Side-chain substitutions in a nanobody against a SWIM-type domain protein

A phenylalanine on a loop was the most distinctive residue of this site on the target, a SWIM-type domain-containing protein from Sulfolobaceae. The starting nanobody gathered its framework and all three binding loops (CDRs) around that ring. Every structure and every shift in binding described here came from computation, not experiment.

Target sequence: MIIITSINNNIVEGLVGARCAAGHYKVKIKINEFKIVDSECECGQKFCRHTVQLYLHYMRVKNNVNHHKTIG

Starting nanobody: AVQLQASGGGFVQPGGSLRLSCAASGFTGTYSSMGWFRQAPGKEREFVSSILSVGGITNYADSVKGRFTISRDNSKNTVYLQMNSLRAEDTATYYCAKSVLDPGYGITEYWGQGTQVTVSS

This is the structural model for those sequences.
Amino acid sequence: MIIITSINNNIVEGLVGARCAAGHYKVKIKINEFKIVDSECECGQKFCRHTVQLYLHYMRVKNNVNHHKTIG
Amino acid sequence: AVQLQASGGGFVQPGGSLRLSCAASGFTGTYSSMGWFRQAPGKEREFVSSILSVGGITNYADSVKGRFTISRDNSKNTVYLQMNSLRAEDTATYYCAKSVLDPGYGITEYWGQGTQVTVSS
């Protein structure tokens, strides 16, 4: 399960991993229109798979909002 | 070897259309973004559009939304930029780029040589 907890300018924060608190990693990414620029994750590894999962989730949510606005 | 080959540029009148192609070869890895940047003489390079390898999620600069469409053919490892309703301000060298994220190792950016797009009456 992936949960976005904060979006502030180009910084996205969220929880990535299993459903229980022990299975979640706190993830912070800095992004631009093209890529992930920087990341931090509780797993201790920069640019980890949790980073990618949070980024994809954010872009999917953002794209769905834009998609609805472009109907008609 | 890792290569990006951009093509499809040309000379076109305002209101016209062009389709750019970017063929990628030699790449491995799972998580990537491919896209287009452009640079006019004397200006900084600016983002145009991108498409993610996972989910096909697209992104566009505000200046091109509704006029440009990015798409991808995974079977050919090729990304396309369909440019419609072209304007003089779209005149630039267009560069294909790919950003690859390898977990544990980092992010690597690759750039192709540019293809010129000139929009003039």

Residues are numbered sequentially along each chain, not by an antibody scheme. The phenylalanine, target F34, lay against binder S33, F37, F47, S50, A97 and S99. CDR1 and CDR2 also covered a helical face bearing target V52, Y55, L56, M59 and R60, while CDR3 reached target K35 and I36 on a strand and target F47 in a loop. Each design made one substitution in the running best, initially this nanobody.

The predicted affinity for A97I, in CDR3, was compromised. Alanine had rested against target F34, whereas the isoleucine design had no reliable bound pose. A branched side chain probably needed more room than the ring left, and alanine stayed.

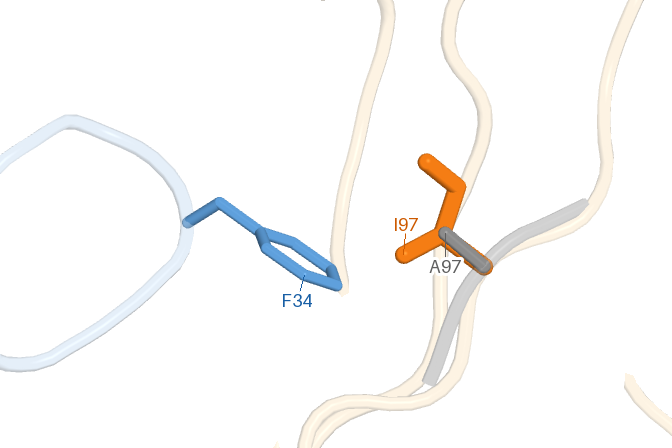
A97I laid onto the earlier pose near target F34, with the old side chain gray, the new one orange and target residues blue. Each close-up shows one of several predicted models, with close polar atoms joined by dashes; the description keeps to bonds found in a majority of the models.

With S99F in CDR3, the binder was predicted to underperform the running best. The small serine had touched target F34 and K35, and with phenylalanine the complex could not be modelled with confidence. Crowding was again a plausible cause, and serine was retained.

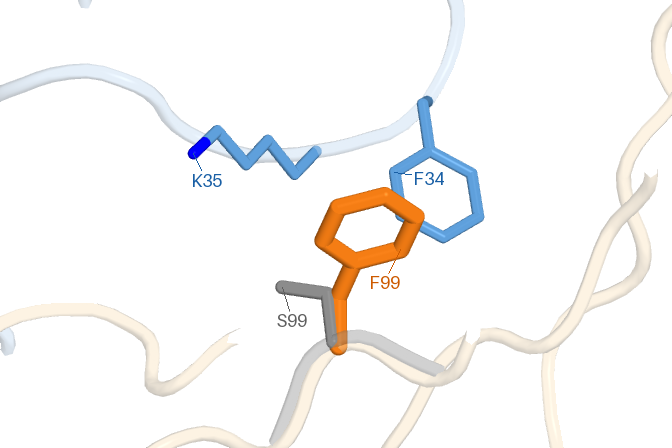
S99F laid onto the earlier pose beside target F34 and K35.

For P103Y, also in CDR3, computed affinity went up. Proline had only grazed target F47 and C48, but tyrosine lay against C48 and the helical residues R49 and V52. Elsewhere, binder Y31 gained contact with target Y55, and binder S33 stopped packing against target F34. The larger residue seemed to cover surface that proline had left unused, and this design became the running best.

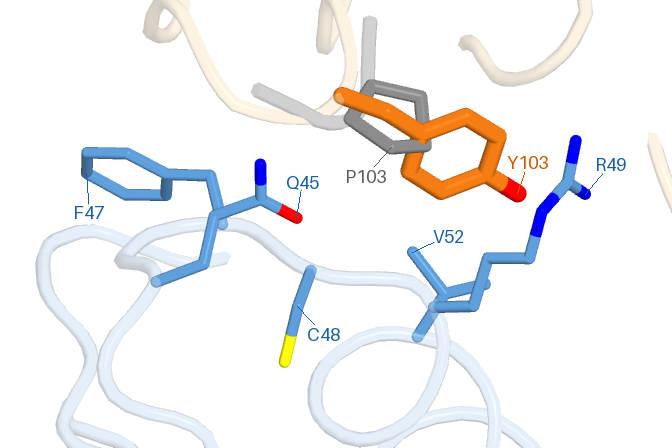
P103Y with target Q45, F47, C48, R49 and V52.

Modelled affinity for L101Y was weakened. This CDR3 leucine had sat against target F47 and V52, a nonpolar patch well suited to an aliphatic side chain. Tyrosine gave no trustworthy pose, perhaps because its rigid ring and polar tip fitted the patch poorly. Leucine remained.

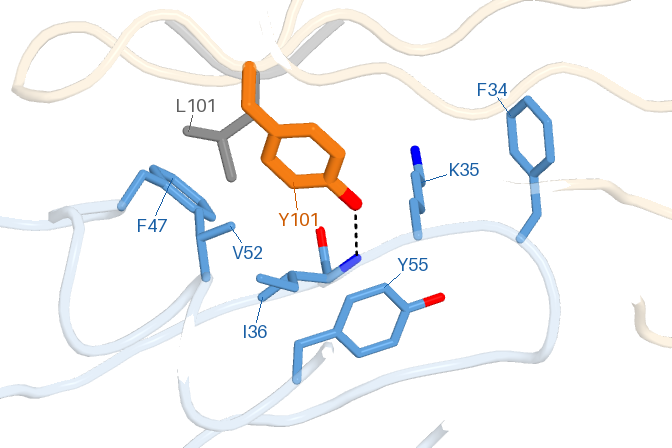
L101Y among target F34, I36, F47, V52 and Y55.

With I107Y in CDR3, the modelled binder appeared to fall short of the running best. Tyrosine kept isoleucine's contacts with target I36 and F47 and added K35, while binder S50 gained a hydrogen bond to the backbone of target E33. However, binder F47, S99 and L101 lost their packing against target F34, K35 and V52, respectively. Those losses may have outweighed the gains, and the substitution was dropped.

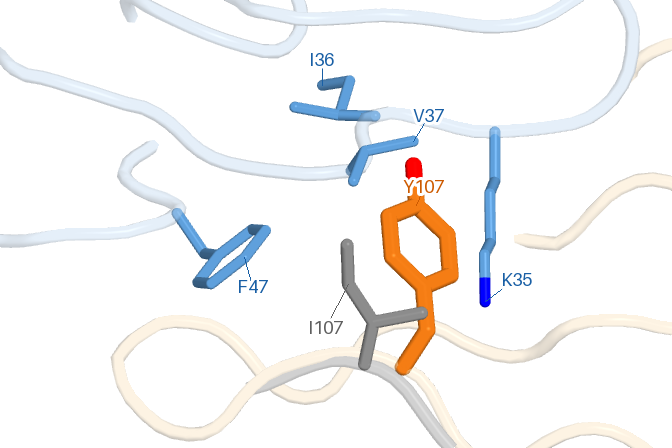
I107Y beside target K35, I36, V37 and F47.

For L52D, in CDR2, predicted affinity went sharply down. Leucine had leaned on target Y55, and the aspartate design could not be placed reliably. Burying a carboxylate against a largely nonpolar helix face would cost it its surrounding water, a likely reason for the drop. Leucine was kept.

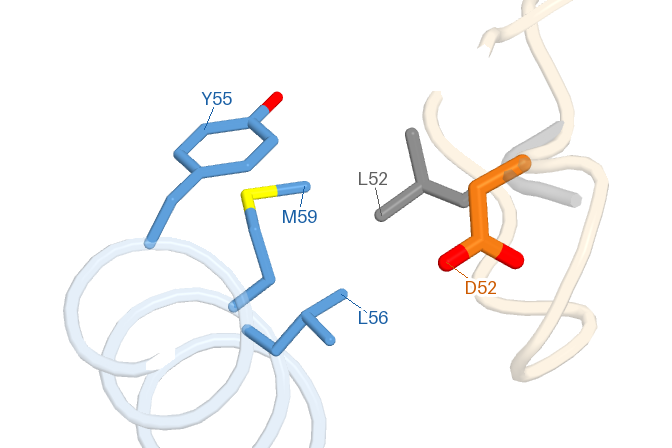
L52D laid onto the earlier pose near target Y55, L56 and M59.

The computed affinity for Y31F, in CDR1, was improved. The ring still met target V52 and Y55 and now reached L56 as well, while binder N59 gained a hydrogen bond to target K62. Removing the hydroxyl presumably let the ring settle better on this hydrophobic surface. Y31F was carried forward with P103Y.

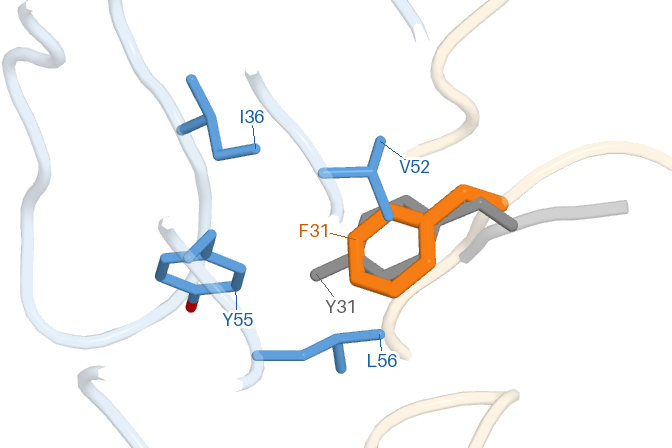
Y31F with target I36, V52, Y55 and L56.

With S33R in CDR1, the binder was expected to trail the running best by a wide margin. Serine had formed a hydrogen bond to the backbone of target F34, and arginine left the pose uncertain. A long, charged side chain probably could neither fit there nor reproduce that short-range bond, so serine stayed.

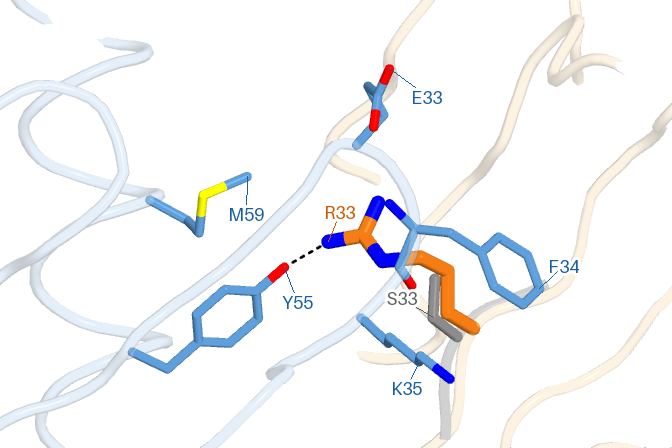
S33R among target E33, F34, K35, Y55 and M59.

For I107F, predicted affinity stayed about flat. Phenylalanine added target K35 to the existing contacts with I36 and F47. Meanwhile, target F34 lost its hydrogen bond with binder S33 and its packing with binder F47, and binder S99 lost contact with target K35. Gains and losses may have cancelled, and the running best was unchanged.

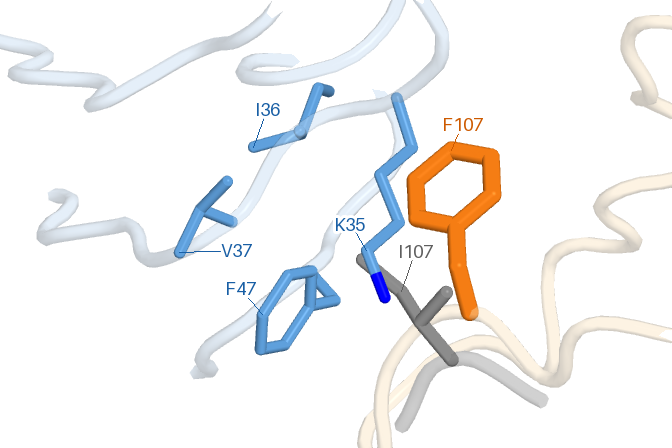
I107F beside target K35, I36, V37 and F47.

Modelled affinity for I57L, in CDR2, was enhanced. In the running best, isoleucine had touched only target M59, whereas leucine extended along the helix to R60 and N63. Hydrogen bonds also appeared from binder T58 to target N63 and from binder S50 to the backbone of target E33. Moving the branch point outward apparently helped this loop fit the helix, and I57L joined the running best.

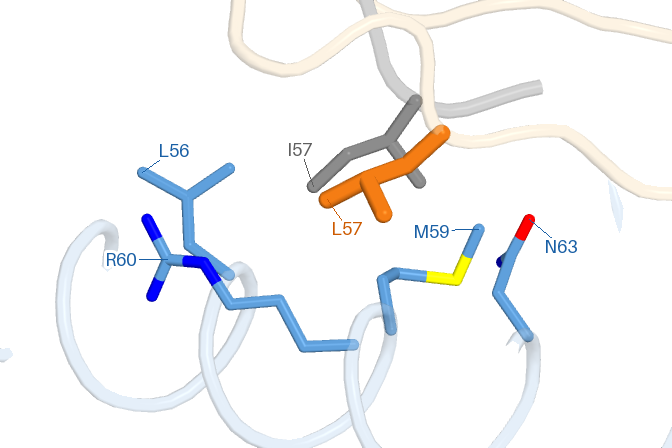
I57L with target L56, M59, R60 and N63.

With T58P in CDR2, the binder was predicted to roughly match the running best. Proline preserved the backbone hydrogen bond to target N63 but gave up the one from threonine's side chain. Binder L57 also lost contact with N63, and binder S50 lost its bond to target E33. These interactions therefore seemed to contribute little individually. Threonine was retained.

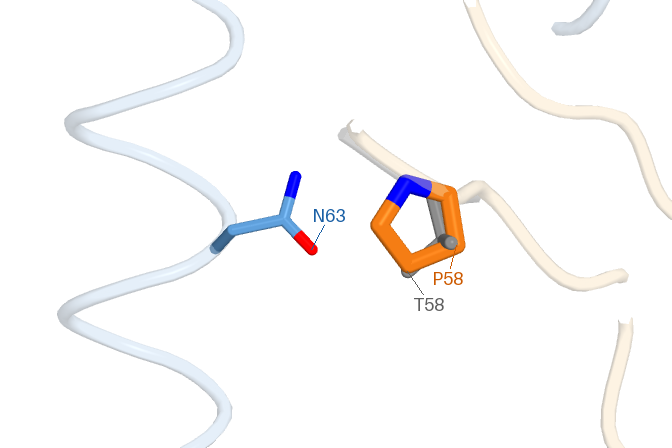
T58P next to target N63.

When I107F was made in the design carrying L57, computed affinity was again about level. The ring touched target K35 as well as I36 and F47, and binder S33 regained packing with target F34. Binder S99 and L101, however, lost contact with target K35 and V52, respectively. This looked like another even exchange, and isoleucine stayed.

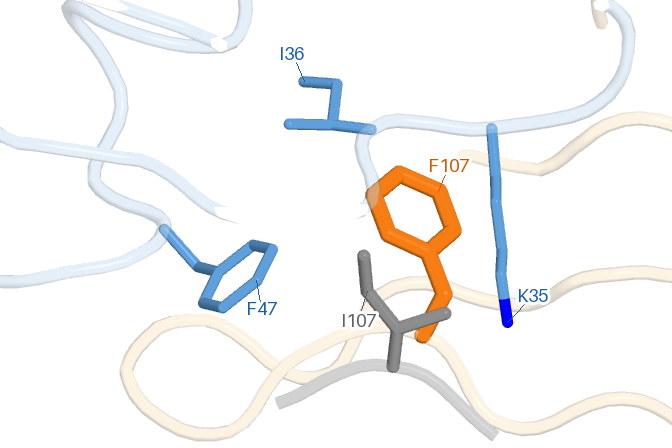
I107F with target K35, I36 and F47.

The predicted affinity for A97Y was severely compromised. Where alanine had fitted against target F34, tyrosine yielded no dependable pose. Together with A97I, this suggested a tight space that penalized larger side chains more heavily. Alanine was kept.

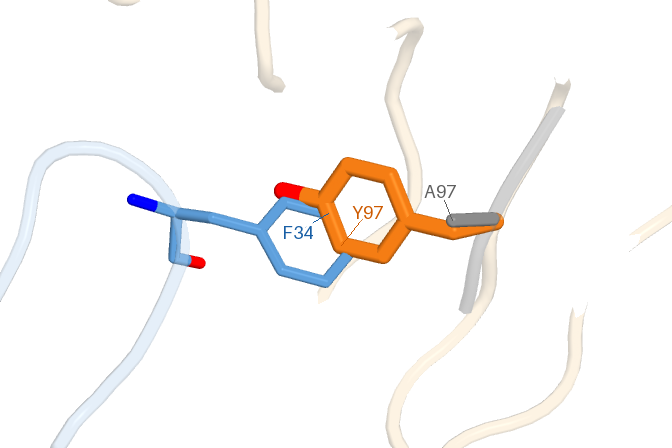
A97Y laid onto the earlier pose near target F34.

With E109D in CDR3, the modelled binder appeared to outbind the running best. Both acids packed against target K35 and formed a salt bridge with it. Elsewhere, binder S33 gained packing with target F34, and binder S50 lost its bond to the backbone of target E33. The shorter acid may have held the charge pair more favorably, but the contacts did not clearly explain the gain. E109D was carried forward.

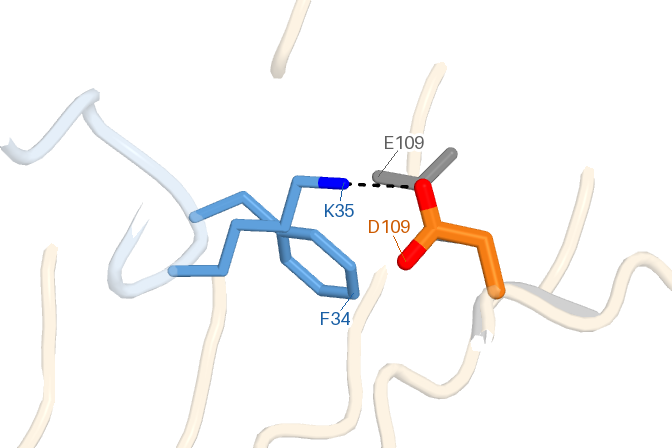
E109D beside target F34 and K35.

For Y103V, predicted affinity hardly moved. Valine kept the contacts with target C48 and R49 and lost the one with V52. The earlier benefit of replacing proline thus probably came from packing against C48 and R49, or from freeing the backbone, more than from the ring itself. Tyrosine remained.

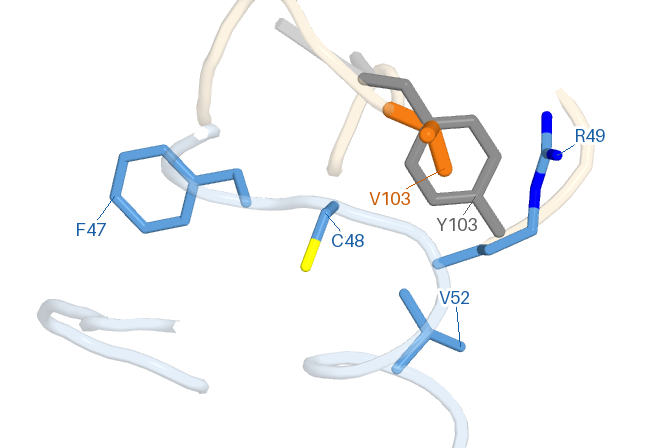
Y103V with target F47, C48, R49 and V52.

The computed affinity for V54W, in CDR2, was essentially unaltered. Tryptophan kept valine's contact with target L56 and added V52, while binder L57 also reached target L56. The position seemed to have room for bulk without rewarding it, and valine stayed.

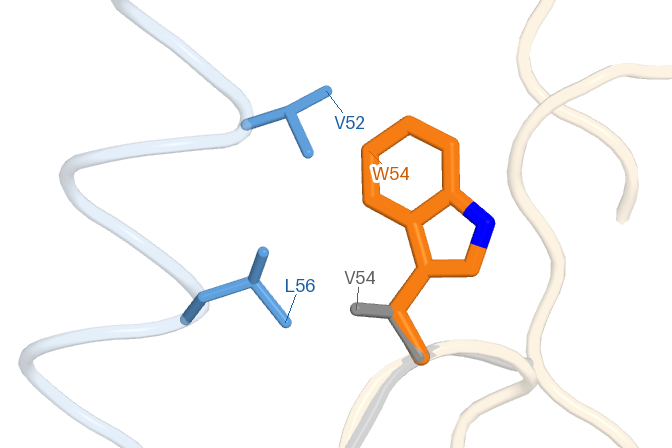
V54W beside target V52 and L56.

With N59K in CDR2, the binder was predicted to underperform the running best. Asparagine had made hydrogen bonds to the backbone of target E33 and to target K62, whereas lysine merely rested against E33. Losing those bonds, and perhaps bringing a positive charge near K62, was the likely cost. Asparagine was retained.

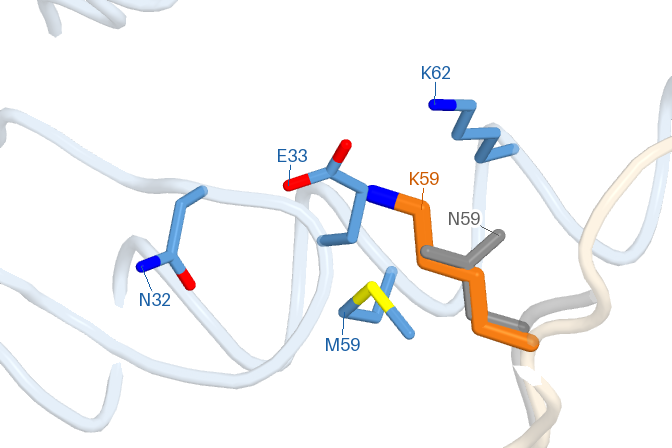
N59K among target N32, E33, M59 and K62.

The best design overall combined Y31F, I57L, P103Y and E109D. It ranked far above the starting nanobody in predicted binding, and its interface was modelled with confidence.

Final nanobody: AVQLQASGGGFVQPGGSLRLSCAASGFTGTFSSMGWFRQAPGKEREFVSSILSVGGLTNYADSVKGRFTISRDNSKNTVYLQMNSLRAEDTATYYCAKSVLDYGYGITDYWGQGTQVTVSS

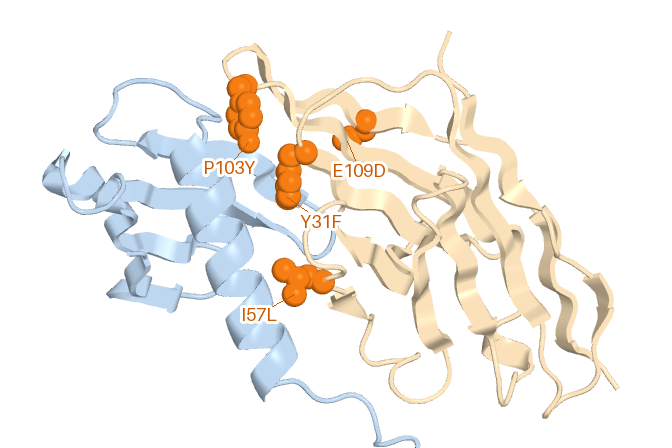
The whole final complex, with the target pale blue, the binder pale orange and the side chains that differ from the start as orange spheres.

Taken together, the predictions favored a close fit around target F34, with small residues at binder positions 33, 97 and 99 alongside framework F37 and F47. On the target helix, they favored nonpolar binder side chains: phenylalanine at 31 and leucine at 52 and 57. In CDR3, leucine at 101 and isoleucine at 107 suited the surface around target F47, while either tyrosine or valine at 103 served to cover target C48 and R49. The preferred polar residues were asparagine at 59, bonding to target E33 and K62, and aspartate at 109, paired with target K35.

Extra bulk from tryptophan at binder position 54 or phenylalanine at 107 brought no predicted advantage. The predictions argued against tyrosine at 101 or 107, lysine at 59 and, most strongly, an acid at 52 or large side chains in the space around target F34.